Mutating a minibinder against polyhydroxyalkanoic acid synthase

The target is polyhydroxyalkanoic acid synthase from Litoribrevibacter albus, possibly a single domain of it.

Target sequence: MSFDKGQFVENPCFRVECSAFNPRWFSGMAKISVKKDHNLGLEQALKDAEQLALMLADRFDAKYEWKGNKLVFHRTGVKGFLDVTETTLEIHVELALLMRPFKAVVEREIHNYLEKELR

Starting binder sequence: DEEEFFEELFERMYKIYYSILKKAAGDEVAEKFKELYREYKRKNPKAPALMNVNAIMRIIESILSEEKEEEVLKKFEEFFDKLEQ

Predicted structure:
């Protein structure tokens, strides 16, 4: 059986990154934006942010990487980052159209983690 | 641990994804989607819910032309917009 994806023949986008960055799936997307103040200092906040990123990456079967004090992750249908400062932790997640129904559960999971680990 | 909530929601959403795809793209496409998802699930029996949604998105991309895909996505958006009212 063969599925012809001829519409991608002249597109330089590749299988993995193309699926992750296909703009059609992000039309009608959901956004999660959470910011939390903390008193932990940068080093501890970075550790807590990495654990949160790991939890979210496992949820999406994604990987994350550091870009300075930001943790960036993406997978087909989801992208996001965590930004850490001396006094704040911000998390931004974009969920593709088919993942919109899961926004509330993902957002609750993020809030529960932040309330438990950051004060 | 939110795993059960994600899995239960996915089971409900799978039926909706299939129903919308069938209505927007027809029976032949819907049956192909079901066949490909069954194969994916056989190879990934314990995949988390959102990984399954990821696979569904990739399957839909693989079986539809770009034009039909846009029509299908529009139907999904309309449904989700009504659901959130």
């Amino acid at each position: 059986m063969s599925f012809d994806k001829g519409q991608f023949v002249e597109n330089p986008c590749f299988r993995v990154e193309c699926s992750a960055f296909n703009p059609r799936w992000f039309s009608g997307m959901a956004k999660i934006s959470v910011k939390k103040d903390h008193n932990l200092g940068l080093e501890q906040a970075l550790k807590d942010a990495e654990q949160l990123a790991l939890m979210l990456a496992d949820r999406f079967d994604a990987k994350y990487e550091w870009k300075g004090n930001k943790l960036v992750f993406h997978r087909t249908g989801v992208k996001g980052f965590l930004d850490v400062t001396e006094t704040t932790l911000e998390i931004h997640v974009e969920l593709a159209l088919l993942m919109r129904p899961f926004k509330a559960v993902v957002e609750r999971e993020i809030h529960n983690y932040l309330e438990k680990e950051l004060r | 641990d939110e795993e059960e909530f994600f899995e239960e929601l996915f089971e409900r959403m799978y039926k909706i994804y299939y129903s919308i795809l069938k209505k927007a793209a027809g029976d032949e496409v819907a049956e192909k989607f079901k066949e490909l998802y069954r194969e994916y699930k056989r190879k990934n029996p314990k995949a988390p819910a959102l990984m399954n949604v990821n696979a569904i998105m990739r399957i839909i991309e693989s079986i539809l032309s770009e034009e039909k895909e846009e029509e299908v996505l529009k139907k999904f958006e309309e449904f989700f917009d009504k659901l959130e009212q």

All structures and outcomes here are computed predictions, and no binding has been measured.

Q: Is lysine in place of the binder's Glu77 likely to strengthen binding?

A: No, it is probably neutral, so the starting design remains the baseline, the best design so far. Both side chains reach from the binder's fourth helix to the target's Gly28 and Leu97, suggesting that charge matters little here.

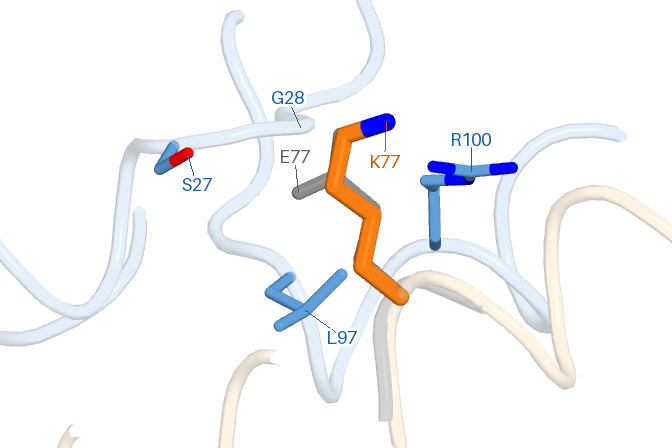
Lysine in place of Glu77 near the target's Gly28 and Leu97, with the old side chain gray, the new one orange and target residues blue. Throughout, dashed lines are the polar contacts of just the one model drawn; the text goes by what most predictions agree on, which may be fewer bonds.

Q: With isoleucine in place of Phe80, is predicted binding better, worse or the same?

A: Far worse, and the baseline stays. Both residues meet the target's Leu97, Leu98, Arg100 and Pro101 from the fourth helix, so the contacts alone do not explain the drop. A broad aromatic ring may cover this largely nonpolar patch better than a small branched chain.

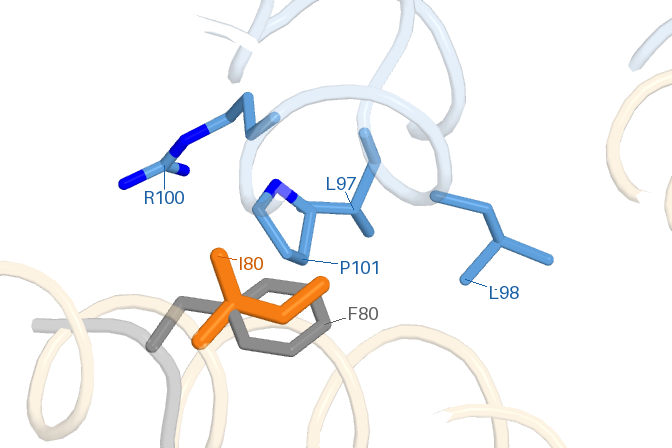
Isoleucine in place of Phe80, with the target's Leu97, Leu98, Arg100 and Pro101.

Q: Is the binder predicted to bind better with glutamate in place of Phe5 and alanine in place of Asn54?

A: Yes, better, and both mutations enter the baseline. In the first helix, Phe5 only grazes the target's Val105, whereas glutamate rests against it and forms a salt bridge with Arg108. In the third helix, alanine still touches the target's Thr76 but gives up asparagine's hydrogen bond to its backbone. The new charge pair may help, though neither mutation is tested alone.

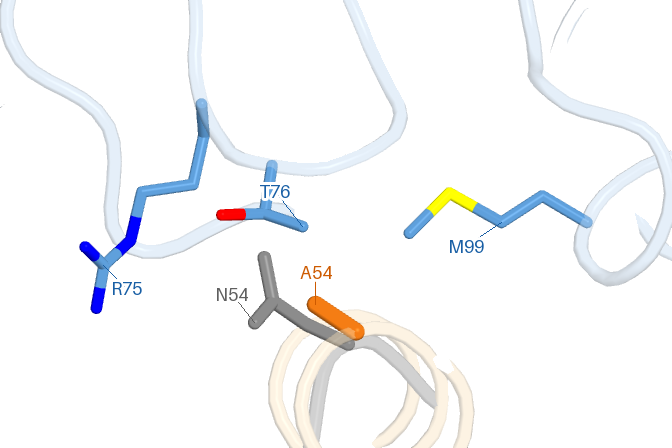
Alanine in place of Asn54, with the target's Arg75, Thr76 and Met99.

Q: My colleague expects poorer binding with leucine in place of Glu5, leucine in place of Tyr17 and arginine in place of Glu69. Does the prediction agree?

A: Yes, predicted binding is far worse, and the baseline stays. Leu5 loses the salt bridge to the target's Arg108, and Leu17 lacks the hydroxyl that bonds to the backbone of the target's Leu98. Arg69 trades a salt bridge with the target's Arg24 for neighbouring positive charges and drops a hydrogen bond to Trp25. Any of these losses could contribute.

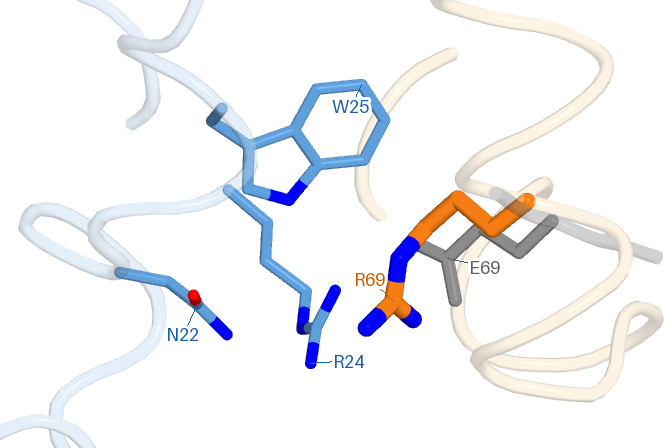
Arginine in place of Glu69, with the target's Asn22, Arg24 and Trp25.

Q: Is tryptophan in place of each of Phe6, Ala54 and Leu73 likely to strengthen binding?

A: No, it probably weakens it greatly, so none is kept. Trp6 adds a hydrogen bond to the target's Glu109, and Trp54 bonds to the target's Thr76 backbone, but Trp73 loses leucine's contacts with the target's Trp25 and Leu97. The binder's Phe10 and Leu50 also leave the target's Phe102, suggesting that the bulky rings disturb the fit.

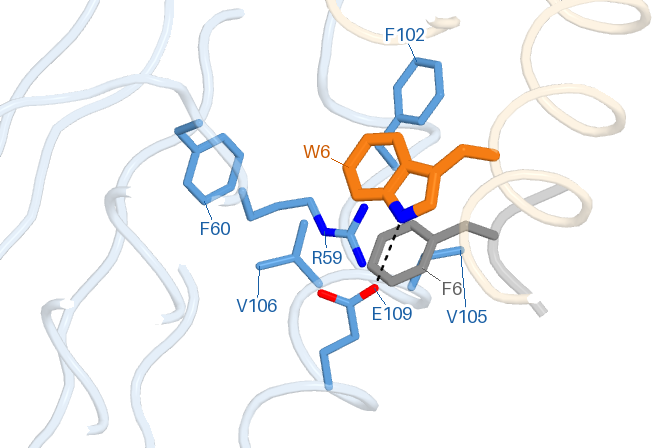
Tryptophan in place of Phe6, with the target's Arg59, Phe102, Val105, Val106 and Glu109.

Q: With valine in place of Pro48 and leucine in place of Phe80, is predicted binding better, worse or the same?

A: Worse, and the baseline stays. In a binder loop, valine only brushes the target's Arg59, where proline sits against it. Leu80 loses the target's Leu98, and the binder's Met13 loses the target's Phe102. This fits a preference for the ring at position 80, although valine may share responsibility.

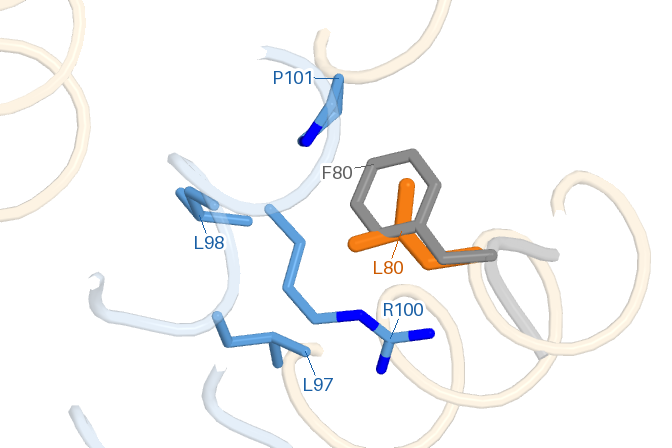
Leucine in place of Phe80, with the target's Leu97, Leu98, Arg100 and Pro101.

Q: Is the current baseline predicted to bind better with lysine in place of Glu77?

A: No, about the same, and it is not kept. Lysine retains glutamate's contact with the target's Leu97 and also reaches Gly28, apparently to little effect.

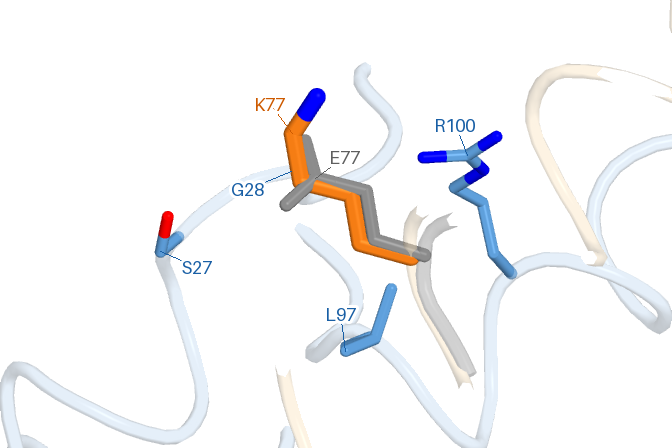
Lysine in place of Glu77, with the target's Ser27, Gly28, Leu97 and Arg100.

Q: My colleague wonders about phenylalanine in place of Leu9 and leucine in place of Phe10. Is predicted binding stronger or weaker?

A: Much weaker, so the baseline stays. Both first-helix positions still meet the target's Phe102, and Phe9 adds Pro101. However, the binder's Glu5 loses the target's Val105 and Arg108, the latter now pairing with the binder's Glu2. Moving the ring may shift how this helix sits.

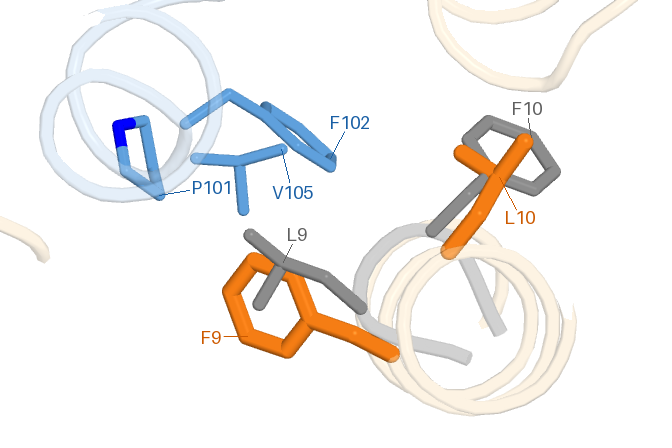
Phenylalanine in place of Leu9 and leucine in place of Phe10, with the target's Pro101, Phe102 and Val105.

Q: Are alanine in place of Leu21 and valine in place of Ala24 likely to strengthen binding?

A: No, they are probably neutral, and neither is kept. These first-helix positions make no lasting contact with the target before or after, which may explain the tolerance.

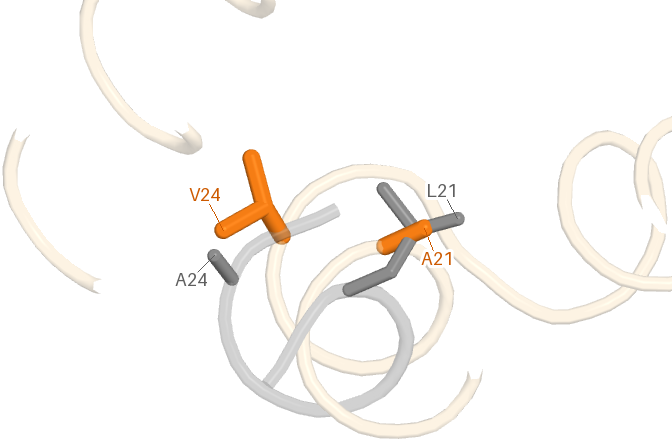
Alanine in place of Leu21 and valine in place of Ala24, with no target residue near enough to draw.

Q: With tyrosine in place of Glu77, is predicted binding better, worse or the same?

A: Worse, and the baseline stays. Tyrosine touches the target's Gly28 and Leu97, as lysine does, but the binder's Leu73 loses Leu97 and its Glu66 no longer lies against the target's Arg24. A rigid ring may crowd a spot that accepts flexible chains.

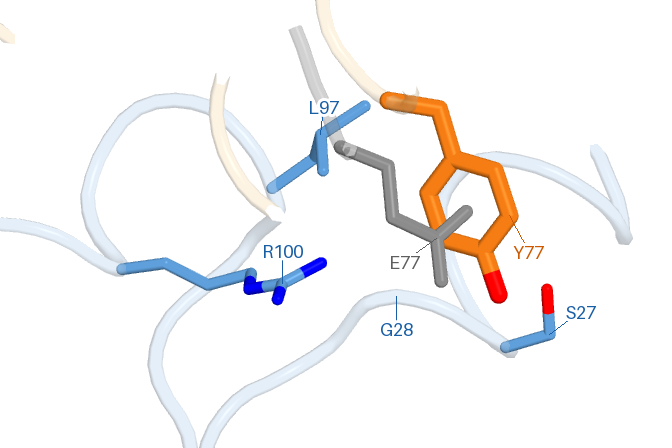
Tyrosine in place of Glu77, with the target's Ser27, Gly28, Leu97 and Arg100.

Q: Is the binder predicted to bind better with arginine in place of Glu2, lysine in place of Pro48 and lysine in place of Glu84?

A: No, about the same, so none is kept. Position 2 loses a salt bridge to the target's Arg59 but escapes the like charge of Glu109. Lys48 gains a bridge to the target's Asp58, while position 84 loses its bridge to the target's Arg100. Gains and losses may cancel.

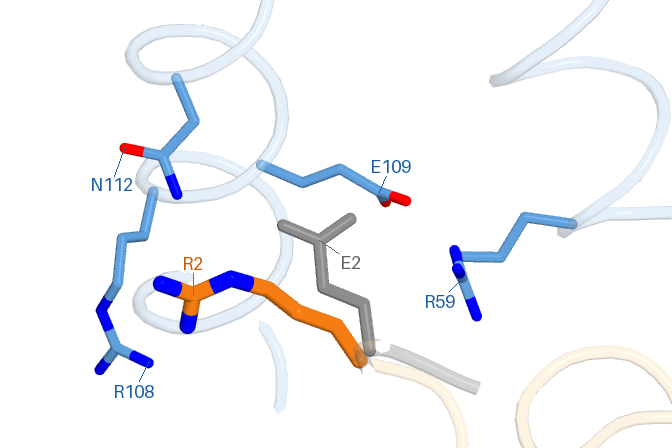
Arginine in place of Glu2, with the target's Arg59, Arg108, Glu109 and Asn112.

Q: My colleague expects poorer binding with aspartate in place of Phe80. Does the prediction agree?

A: Yes, predicted binding is far worse, and the baseline stays. Aspartate forms a salt bridge with the target's Arg100, but the binder's Asp81 loses its own, and position 80 abandons the target's Leu97, Leu98 and Pro101. A charge pair seems a poor substitute for covering that hydrophobic surface.

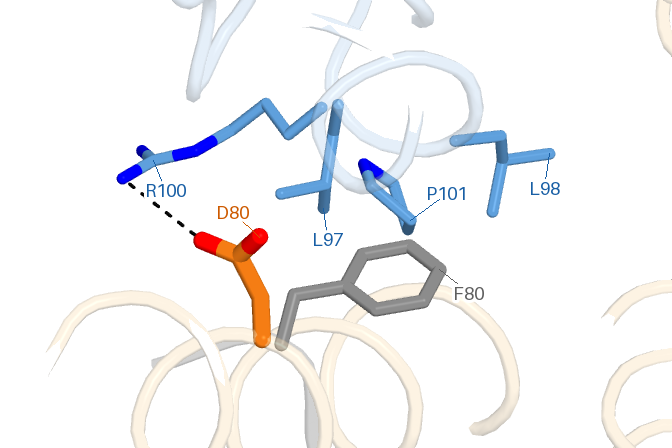
Aspartate in place of Phe80, with the target's Leu97, Leu98, Arg100 and Pro101.

Q: Are tryptophan in place of Phe6, tyrosine in place of Leu50 and lysine in place of Glu61 likely to strengthen binding?

A: No, they probably weaken it, so none is kept. Trp6 again bonds to the target's Glu109, and Lys61 settles against the target's Phe21 and Trp25. In the third helix, Tyr50 bonds to the target's Asp58 backbone but gives up leucine's contacts with Met99 and Phe102. That lost hydrophobic contact is one plausible cause.

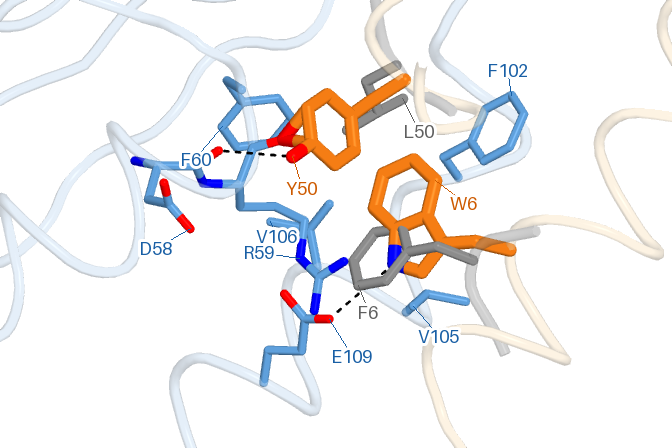
Tryptophan in place of Phe6 and tyrosine in place of Leu50, with target residues including Asp58, Phe102 and Glu109.

Q: With leucine in place of Phe6, glutamate in place of Arg58 and lysine in place of Glu77, is predicted binding better, worse or the same?

A: Better, and all three enter the baseline. Leu6 keeps the target's Arg59, Phe102 and Val105 while releasing Val106. Glu58 retains arginine's hydrogen bond to the target's Thr76 and adds a salt bridge to Arg75, replacing a positive charge with a complementary one. Lys77 again reaches the target's Gly28. Since it is neutral alone, the gain probably involves position 6, position 58 or both.

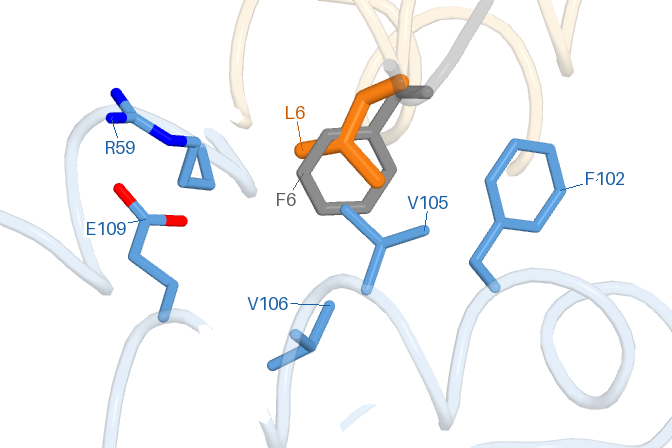
Leucine in place of Phe6, with the target's Arg59, Phe102, Val105, Val106 and Glu109.

Q: Is the binder predicted to bind better with glycine in place of Met51?

A: Yes, better, and this becomes the baseline. Methionine leans on the target's Asp61 from the third helix, whereas glycine makes only faint contacts. The binder's Pro48 now reaches Asp61, and its Ala54 reaches the target's Arg75. Removing the side chain may let the surfaces sit closer.

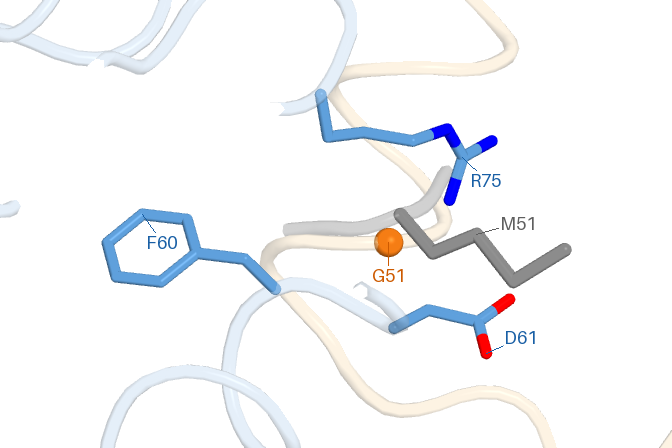
Glycine in place of Met51, with the target's Phe60, Asp61 and Arg75.

Q: My colleague wonders about valine in place of Met13, arginine in place of Phe80 and arginine in place of Glu84. Is predicted binding stronger or weaker?

A: Weaker, so the baseline stays. Val13 still meets the target's Pro101 and Phe102. Arg80 bonds to the target's Gly28 backbone but loses Leu98 and Pro101, and position 84 loses its salt bridge to the target's Arg100. Both new arginines sit near Arg100, so repulsion may compound the loss of the ring.

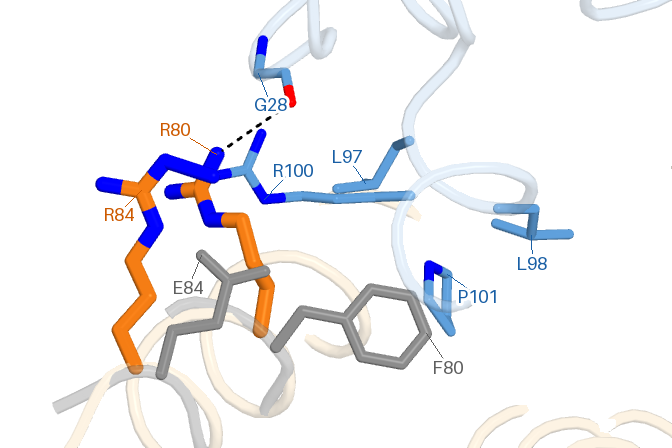
Arginine in place of Phe80 and of Glu84, with the target's Gly28, Leu97, Leu98, Arg100 and Pro101.

The best design overall carries Glu5, Leu6, Gly51, Ala54, Glu58 and Lys77. It is predicted to bind far better than the starting design, and its interface is modelled with confidence.

Final binder sequence: DEEEELEELFERMYKIYYSILKKAAGDEVAEKFKELYREYKRKNPKAPALGNVAAIMEIIESILSEEKEEEVLKKFKEFFDKLEQ

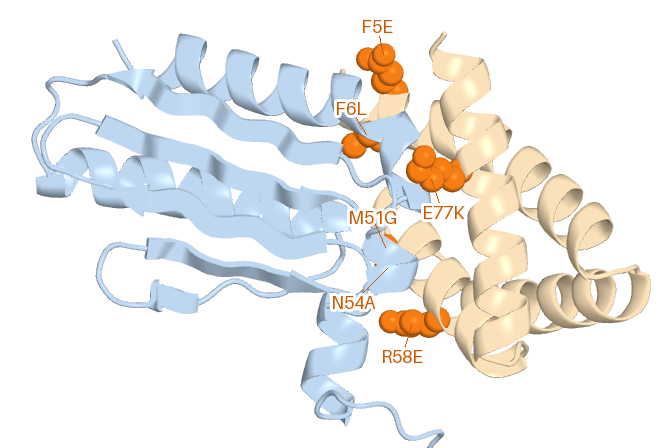
The final complex, with the target pale blue, the binder pale orange and side chains that differ from the start as orange spheres.

The predictions favor a hydrophobic centre bordered by acidic residues. The binder's Leu6, Leu9, Phe10, Met13, Leu50 and Val53 surround the target's Phe102, while its Tyr17, Met57, Leu73, Phe76 and Phe80 cover the target's Leu97 and Leu98. Phe80 has the clearest support, since every variant replacing it fares worse.

Around the edge, the predictions favor binder Glu3 facing target Arg59, Glu5 facing Arg108, Glu58 facing Arg75, Glu66 facing Arg24, and Asp81 and Glu84 facing Arg100, though these pairs are not tested individually. They also favor glycine at binder position 51, and accept alanine at 54 and either glutamate or lysine at 77. They discourage tyrosine at 77 and, less certainly because the mutations come in groups, extra bulk at 6, 50, 54 and 73 or arginines beside the target's Arg24 and Arg100.